# Sixteen Loops and Side Chains? Reading an Antibody Interface Edit by EditOur target is a Clan AA aspartic protease from an unclassified *Oscillatoria*, possibly one domain of it.

Target sequence: MNIAEREVLRENSQSQAIRVPVKLTNTLDEYFVEQGQLDPSQIHIYETEAKVDRSTVYTILPREVMQTLDLMIRSQRPVIIWDDGKQQIADFSESFKIELLGRQTGMGAIVLGDEVVLGRIALELLDLVVDEENRQVITNPAHPNGPVFRI

The binder is an antibody Fv, with H: and L: marking its heavy and light chains, each numbered sequentially from its first residue; residues without a prefix belong to the target.

Starting binder: VH: QVQLVQSGAEVKKPGASVKVSCKASGYTFTDYGMNWVRQATGQGLEWMGGMHLELGYLGYAQKFQGRVTMTTNTAISTAYMELSSLRSEDTAVYYCVRGGASSSSSEPKPAMDPWGQGTLVTVSS VL: QSVLTQPPSASGTPGQRVTISCSGSSSNFGRLVISWYQQLPGTAPKLLIYSNNKRASGVPDRFSGSKSGTSASLAIGGLQSEDEADYYCAAILSSSNRELVFGGGTRLTVL

Computed backbone of the complex, before any changes:
């Protein structure tokens, strides 16, 4: 991707952000419920309008959202902040469940910023496509009944 | 037959570390969690921490945070618990205990079964 | 003050019904899910009850669990001499790194 292409994608992300309703769930809470050790009413859940950013690889969670979900930090990763190019070390969360558009998957996230951001990993694992014309995320039209992957 | 077999008794001096092993057999090691519980002589049970590799879960009781490390070697289906900076009050029997499976179900399923035979760690000067 | 409080001892005679309590002072006790463990002398603990009132595999139906707002109970009906053991309640604290906490234990003596 050349510099001009990166700048166009960045501008779309900032000025006309594509957003999608998502539900995030602490999967360890679900595990403990299944083990008869936690009441289902204690499962930590967070719902929001997530920003979709195809220039980003990982899902990004604000620290406040990670805390609301009661997620632990799993590791740390070097990241480069797109806007200023500075490299820094960011926390990486334990895995959680993400649900949107009738699909779900598990993943961890970079703990950074002030809003939930879905990157390429989330789109690919859920087999979702970005409809740029209508400014939305849709299920892959070729696979309306669930994710399908060529292997 | 599901079994957890622990390493043998140990005698340590204050300030040393101990690493107890727990070899699992009879099931798919990575599908289940593993917990560590200790019991001082004549005393109650004390949970130290637990883990589940497939789920990425690792949690330590606050009392042991900073002194305990739980690891595994999946090639030999073995879990380890290491406790550092030992004190005389760390004298106890240490148990490994299998946690629940990672597969989902609509019904609650028990965890904390089976238990290892226990490993006595004695800390004395 | 422990999160889960048990009487240090209990006793009964063969054939009787004995109840062992587990209580908490936490404002969230009613949302805790209680499990019970039996430890026979010189052995590792064994799971008896999970999900407040469900028996583990192989546990006789004379063992039962119940729970109310601030208290849980393990009941042992038809008491037998082999029931002489230590009994522990346990729960996960959702706000404490999902820490599993045991009660102090109850020594049951069969007279």
């Amino acid at each position: 991707m050349n510099i001009a292409e990166r700048e166009v994608l960045r501008e779309n992300s900032q000025s006309q952000a594509i957003r999608v309703p998502v539900k995030l769930t602490n999967t360890l809470d679900e595990y403990f419920v299944e083990q008869g050790q936690l009441d289902p009413s204690q499962i930590h859940i967070y719902e929001t309008e997530a920003k979709v950013d195809r220039s980003t690889v990982y899902t990004i969670l604000p620290r406040e959202v990670m805390q609301t979900l009661d997620l632990m930090i799993r590791s740390q990763r070097p990241v480069i902040i797109w806007d200023d190019g500075k490299q820094q070390i960011a926390d990486f969360s334990e895995s959680f469940k993400i649900e949107l558009l009738g699909r779900q998957t598990g993943m961890g996230a970079i703990v950074l910023g002030d809003e939930v951001v879905l990157g390429r990993i989330a789109l690919e694992l859920l087999d979702l496509v970005v409809d740029e014309e209508n400014r939305q995320v849709i299920t892959n039209p070729a696979h309306p009944n669930g994710p399908v992957f060529r292997i | 037959q599901v079994q957890l077999v622990q390493s043998g008794a140990e005698v340590k001096k204050p300030g040393a570390s101990v690493k107890v092993s727990c070899k699992a057999s009879g099931y798919t090691f990575t599908d289940y969690g593993m917990n560590w519980v200790r019991q001082a002589t004549g005393q109650g049970l004390e949970w130290m921490g637990g883990m589940h590799l497939e789920l990425g879960y690792l949690g330590y009781a606050q009392k042991f945070q900073g002194r305990v490390t739980m690891t595994t070697n999946t090639a030999i289906s073995t879990a380890y618990m290491e406790l550092s900076s030992l004190r005389s009050e760390d004298t106890a029997v240490y148990y490994c205990v299998r946690g629940g499976a990672s597969s989902s179900s609509s019904e609650p399923k028990p965890a904390m079964d089976p238990w290892g035979q226990g490993t006595l760690v004695t800390v004395s000067s | 003050q422990s999160v889960l409080t048990q009487p240090p001892s209990a006793s009964g005679t063969p054939g009787q019904r004995v109840t062992i309590s587990c209580s908490g002072s936490s404002s969230n006790f009613g949302r805790l899910v209680i499990s019970w463990y039996q430890q026979l002398p010189g052995t590792a603990p064994k799971l008896l009850i999970y999900s407040n009132n469900k028996r583990a595999s192989g546990v006789p139906d004379r063992f039962s669990g119940s729970k109310s707002g601030t208290s849980a109970s393990l009941a042992i009906g038809g008491l037998q001499s082999e029931d002489e053991a230590d009994y522990y309640c346990a729960a996960i604290l959702s706000s404490s790194n999902r820490e599993l906490v045991f009660g102090g234990g109850t020594r049951l003596t069969v007279l």

Every structure and every binding outcome here was computed, and none was measured.

## The H3 loop and the light chain's L1 and L2 side

The first mutant carried H:A101G, in the H3 loop. In the parent, the backbone of H:A101 made a hydrogen bond to target Q35. Benchmarked against the parent, the H:A101G variant was predicted to rank lower for binding, so the parent stayed. The model could no longer place the residue with confidence, and the Q35 bond was gone from the picture. Glycine is more flexible than alanine, which may have left this stretch of loop less settled.

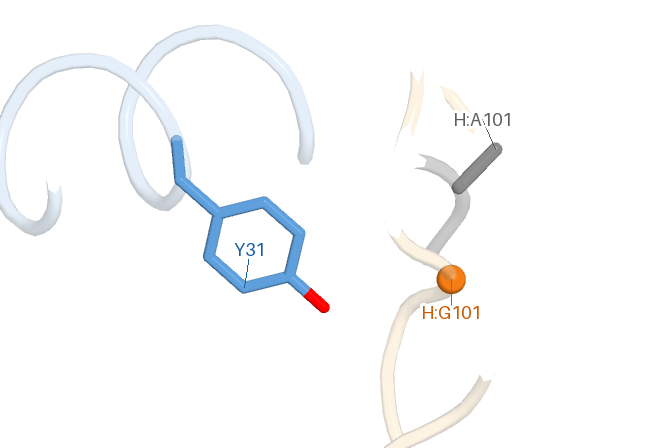
Close-up of H:A101G near target Y31, with the old side chain in gray, the new one in orange and the target in blue. Throughout, dashed lines are the polar contacts of just the one model drawn; the text counts only contacts that most of the models share.

The next mutant moved to the L1 loop with L:V33Y. The parent's valine nestled against target Q37, L38 and D39. The L:V33Y variant was expected to lose affinity for the target, and it was set aside. No reliable placement emerged for the tyrosine. A likely reason is size: a bulky aromatic ring had to go where a compact side chain had fitted.

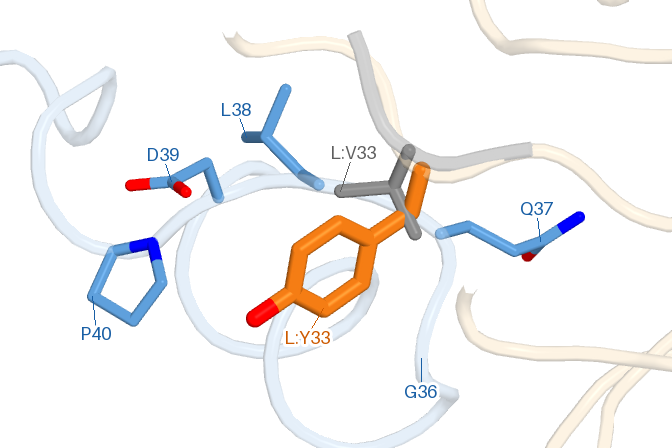
Close-up of L:V33Y with target G36, Q37, L38, D39 and P40.

Then came L:Y50V, a framework position beside the L2 loop. The parent's tyrosine had no lasting contact with the target. Predicted binding for L:Y50V was better than that of the parent, so this mutant became the new parent. The valine made only light contact with Q35 and G36. Perhaps a smaller, nonpolar side chain suited this edge better, though such faint contacts explain little.

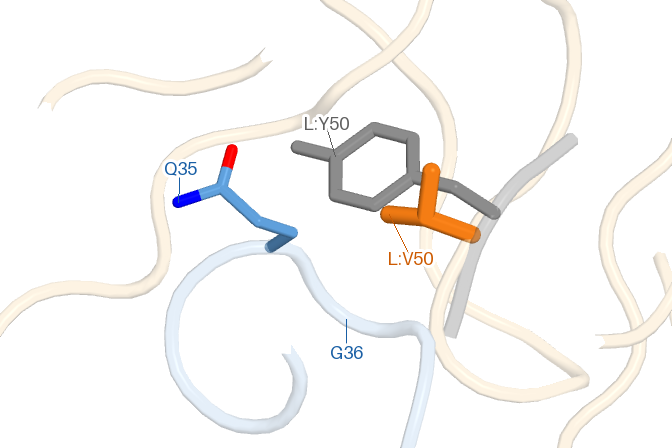
Close-up of L:Y50V with target Q35 and G36.

One residue along, in L2 itself, sat L:S51T. The parent's serine paired with target G36, backbone to backbone. In the L:S51T variant, the bond with the target was predicted to be weaker than in the parent, and the edit was dropped. Threonine's side chain now made a hydrogen bond to the G36 backbone, in place of the backbone pairing. The extra methyl group may have been enough to disturb a close approach.

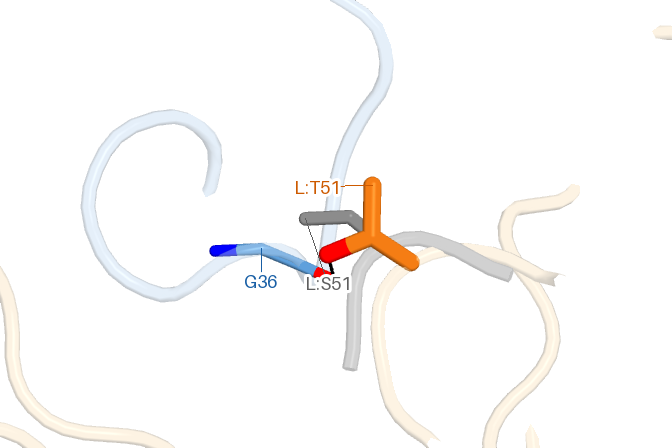
Close-up of L:S51T with target G36.

## Edits across both chains

This mutant combined H:Y57F in H2, H:A101F in H3 and L:V50I beside L2. In the parent, H:Y57 lay against L28 and F32, H:A101 held Q35 through its backbone, and L:V50 brushed Q35 and G36. With all three in place, the binder was predicted to underperform the parent, which was kept. The phenylalanine at H:57 rested on L28 and Y31, H:F101 kept the Q35 bond, and L:I50 grazed only G36. Elsewhere, L:R98 lost its salt bridge with D29. That lost charge pairing may have contributed, but the trial cannot assign blame to any one edit.

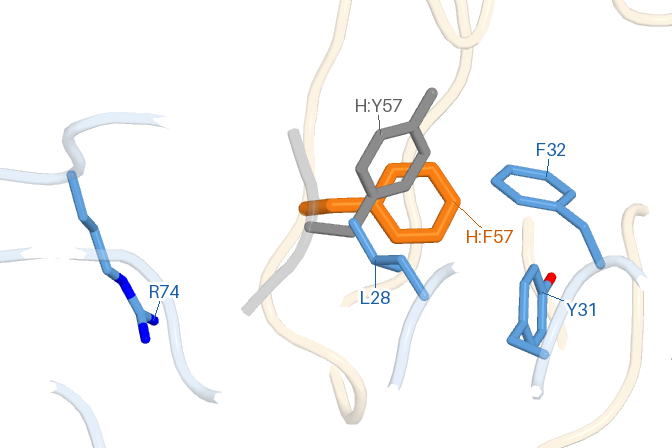
Close-up of H:Y57F with target L28, Y31, F32 and R74.

Another triple followed: H:H52Y and H:L55W in H2, with L:N97W in L3. Both heavy-chain residues had leaned on target Y31, while L:N97 just reached M72. Benchmarked against the parent, this variant was predicted to rank far lower for binding, and it went no further. None of the three new residues could be placed with confidence. All three are large aromatics, so crowding is a plausible cause, shared among them.

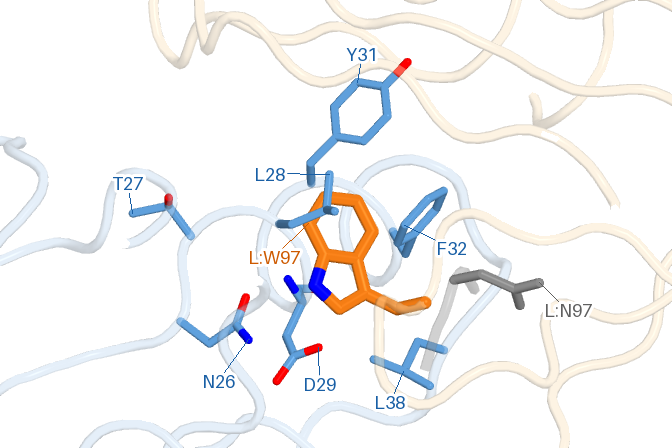
Close-up of L:N97W, laid onto the earlier design's pose, with target N26, T27, L28, D29, Y31, F32 and L38.

## The far side of H3 and the L3 loop

Back to a single edit, H:M112E, late in H3. The parent's methionine made slight contact with target Q37. The H:M112E variant was predicted to gain affinity for the target, and it became the parent. Yet the glutamate had no lasting contact with the target at all. The contacts do not explain this gain.

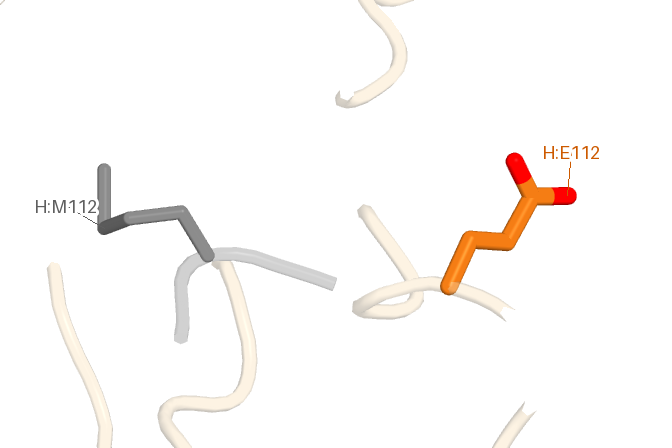
Close-up of H:M112E, with the old binder laid onto the new pose and no target residue close enough to be drawn.

In L3, the next mutant carried L:S94R, replacing a serine that had no steady contact with the target. Predicted binding for L:S94R was about equal to that of the parent, and the parent was retained. The arginine gained a hydrogen bond to target H44, while the backbone bond from H:A101 to Q35 disappeared. The long, polar arginine could reach a new partner, but the loss elsewhere may have offset it.

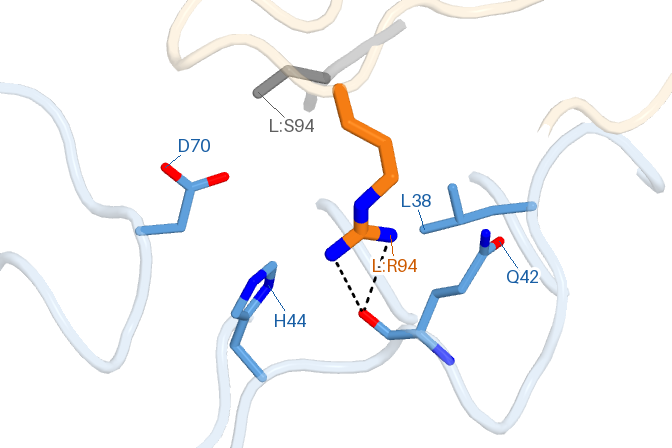
Close-up of L:S94R with target L38, Q42, H44 and D70.

H:P108G returned us to H3. The parent's proline did not touch the target in any lasting way. In the H:P108G variant, the bond with the target was predicted to be weaker than in the parent, so the proline stayed. The glycine made no steady contact either. Since proline is rigid and glycine flexible, the edit may have loosened the loop without touching the interface directly.

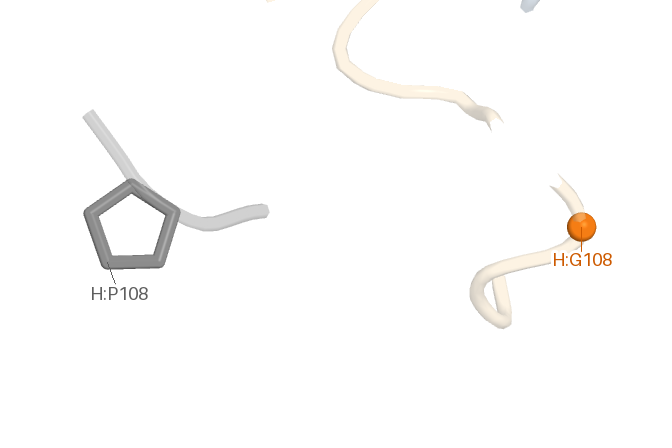
Close-up of H:P108G, with the old binder laid onto the new pose and no target residue close enough to be drawn.

## L1, H2 and L3 revisited

L:V33N tried a polar side chain where valine packed against Q37, L38 and D39. With L:V33N in place, the binder was predicted to underperform the parent, and valine was kept. On paper the contacts looked richer: asparagine kept the packing and added side-chain hydrogen bonds to the backbones of G36 and L38. L:S51 and L:R98 also gained contacts, with G36 and the D70 backbone. Against that, the backbone of L:R31 lost its bond to Q42. The cost of burying a polar group may have outweighed the new bonds.

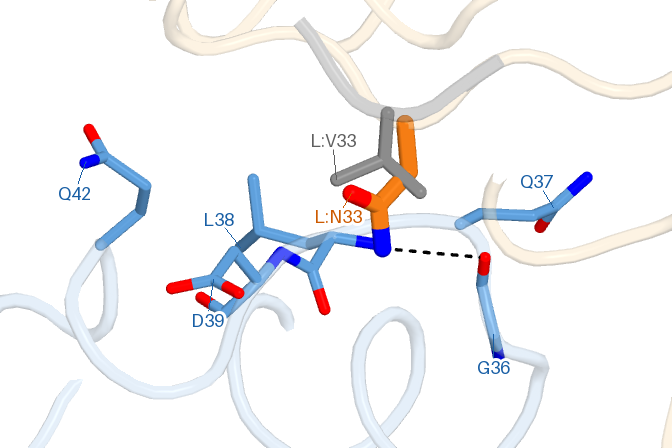
Close-up of L:V33N with target G36, Q37, L38, D39 and Q42.

The following mutant joined H:Y57F, L:I34V in L1 and L:N97P in L3. The parent's H:Y57 packed against L28, L:I34 had no steady contact, and L:N97 lightly met M72. Benchmarked against the parent, this trio was predicted to rank far lower for binding, and it was discarded. H:F57 still packed against L28, L:V34 still made no lasting contact, and L:P97 lost its light touch. Those small changes do not account for so large a drop.

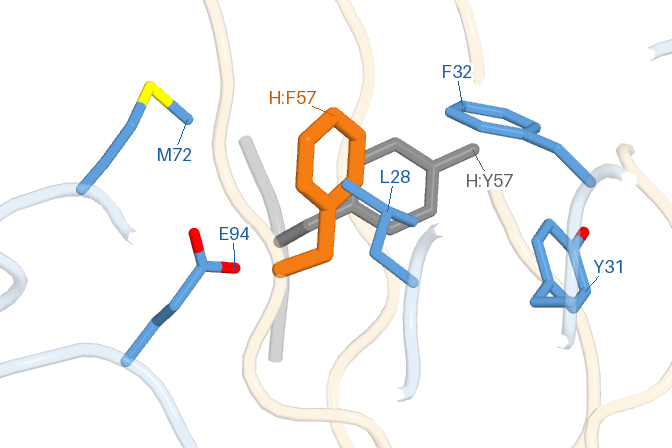
Close-up of H:Y57F with target L28, Y31, F32, M72 and E94.

H:L55V trimmed a leucine in H2 that packed against target Y31. The H:L55V variant was predicted to keep roughly the parent's affinity, so the parent was left unchanged. Valine still packed against Y31, though the L:R31 backbone bond to Q42 was lost. Both side chains are nonpolar and of similar size, which probably explains how little changed.

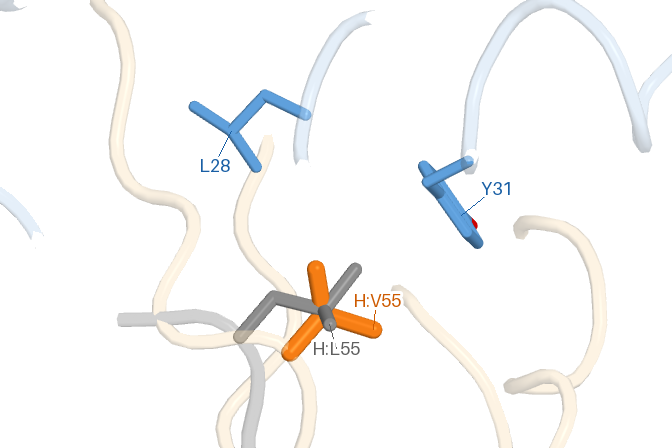
Close-up of H:L55V with target L28 and Y31.

L:R98G removed a whole side chain from L3. The parent's arginine lay against target F32. Predicted binding for L:R98G was worse than that of the parent, and arginine stayed. Glycine only skimmed F32. With no side chain, it could offer neither the reach nor the positive charge of arginine.

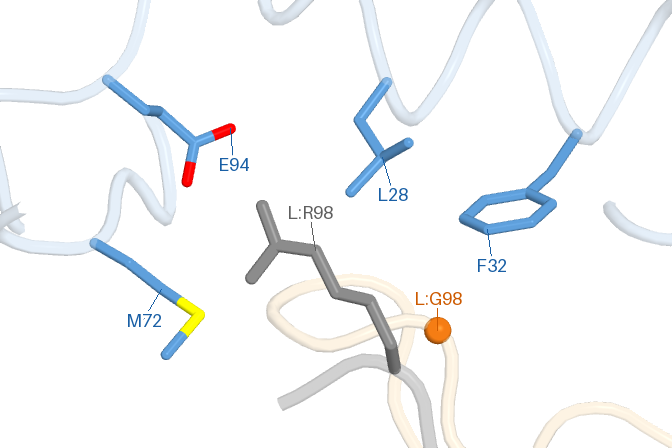
Close-up of L:R98G with target L28, F32, M72 and E94.

## H2, L2 and L3 in combination

Next, H:G56Y, L:S51L and L:R98V were changed together. In the parent, H:G56 lightly met target R74, L:S51 paired with the G36 backbone, and L:R98 packed against F32. In this variant, the bond with the target was predicted to be far weaker than in the parent, which remained in place. None of the three new residues had a trustworthy position. Added bulk at two sites and a lost positive charge at the third could each have contributed.

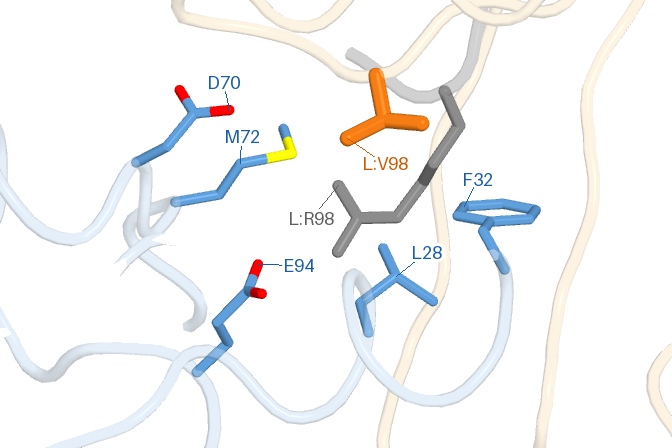
Close-up of L:R98V with target L28, F32, D70, M72 and E94.

Then H:G33E in H1, H:K109Y in H3 and L:S51F in L2. The parent's H:G33 skimmed Y31, H:K109 did the same with E34, and L:S51 held the G36 backbone. With these edits in place, the binder was predicted to underperform the parent by a wide margin, and the parent was kept. Yet contacts were plentiful: H:E33 bonded to and packed on Y31, H:Y109 packed on G36, and L:F51 kept its backbone pairing while pressing on G36, D39 and P40. The whole pose shifted, so the larger side chains may have won local contacts at the expense of the overall fit.

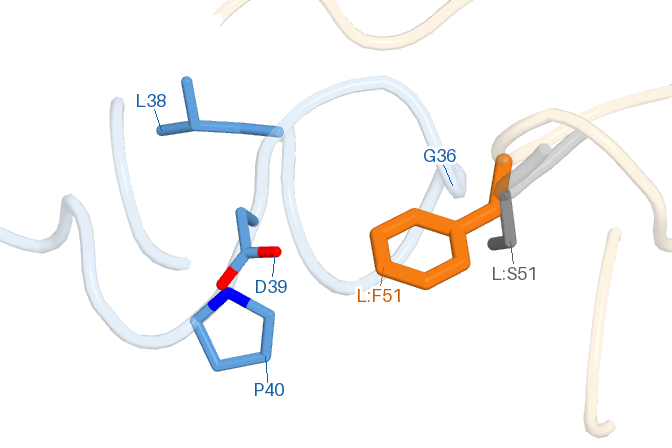
Close-up of L:S51F with target G36, L38, D39 and P40.

Another mutant brought back H:Y57F and L:N97P, now with L:I92R in L3. The parent's H:Y57 packed against L28, L:I92 against F32 and Q37, and L:N97 grazed M72. Benchmarked against the parent, this variant was predicted to rank higher for binding, and it was carried forward. H:F57 packed against both L28 and M72. L:R92 kept its packing and added a hydrogen bond to Q37, while L:P97 still grazed M72. Nearby, L:S94 packed on Q42, and L:S96 packed on M72 and bonded to the D70 backbone. Arginine can pair a long aliphatic stem with a polar end, which may have suited F32 and Q37, but the three edits were not separated.

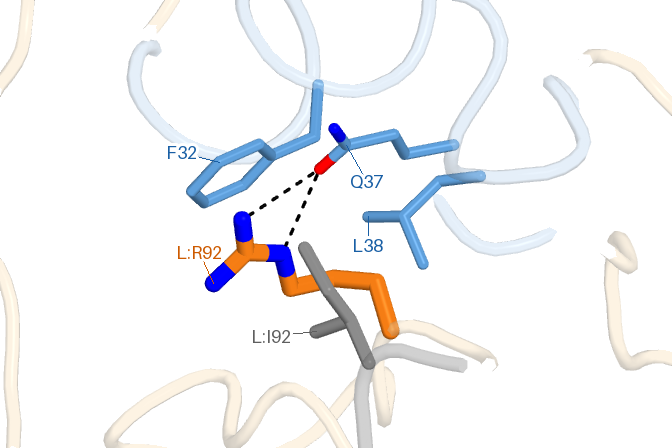
Close-up of L:I92R with target F32, Q37 and L38.

That mutant was the overall best, predicted to bind far better than the starting design, with moderate confidence in its interface. It carried L:Y50V, H:M112E, H:Y57F, L:I92R and L:N97P.

Final binder: VH: QVQLVQSGAEVKKPGASVKVSCKASGYTFTDYGMNWVRQATGQGLEWMGGMHLELGFLGYAQKFQGRVTMTTNTAISTAYMELSSLRSEDTAVYYCVRGGASSSSSEPKPAEDPWGQGTLVTVSS VL: QSVLTQPPSASGTPGQRVTISCSGSSSNFGRLVISWYQQLPGTAPKLLIVSNNKRASGVPDRFSGSKSGTSASLAIGGLQSEDEADYYCAARLSSSPRELVFGGGTRLTVL

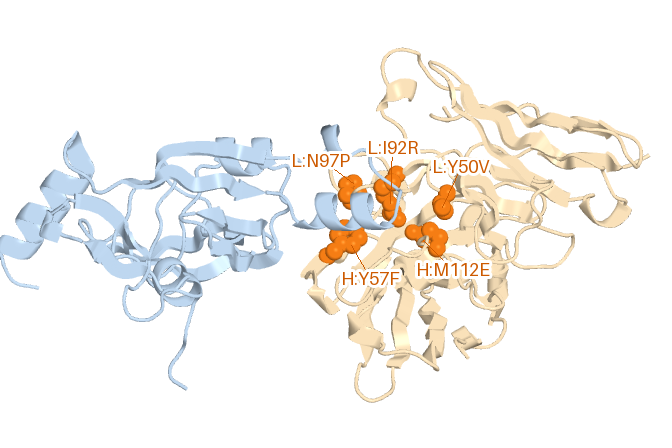
The whole final complex, with the target in pale blue, the binder in pale orange and the side chains that differ from the start as orange spheres.

## What this target wants from a binder

The predictions favor a compact, nonpolar residue at L:33, against Q37, L38 and D39: both tyrosine and asparagine ranked lower. At L:51, beside G36, they favor small serine. Threonine alone ranked lower, and leucine and phenylalanine appeared only in losing combinations.

At L:98, keep arginine. Glycine ranked lower on its own, and in the final model the arginine forms salt bridges with D29 and D70. At L:92, arginine looks promising beside F32 and Q37, though it was never tested alone.

In H2, a medium-sized nonpolar residue at H:55 suits Y31, with leucine and valine about equal. Phenylalanine at H:57 can pack on L28 and M72, but it appeared in both winning and losing combinations, so its own effect is open. In H3, alanine at H:101 and proline at H:108 were each favored over glycine, which argues against loosening that loop.

Finally, more contacts did not always mean a better prediction. L:V33N added hydrogen bonds and ranked lower, while H:M112E lost its slight contact and ranked higher. Avoid crowding in large aromatics several at a time, and judge a new bond by what the rest of the interface gives up for it.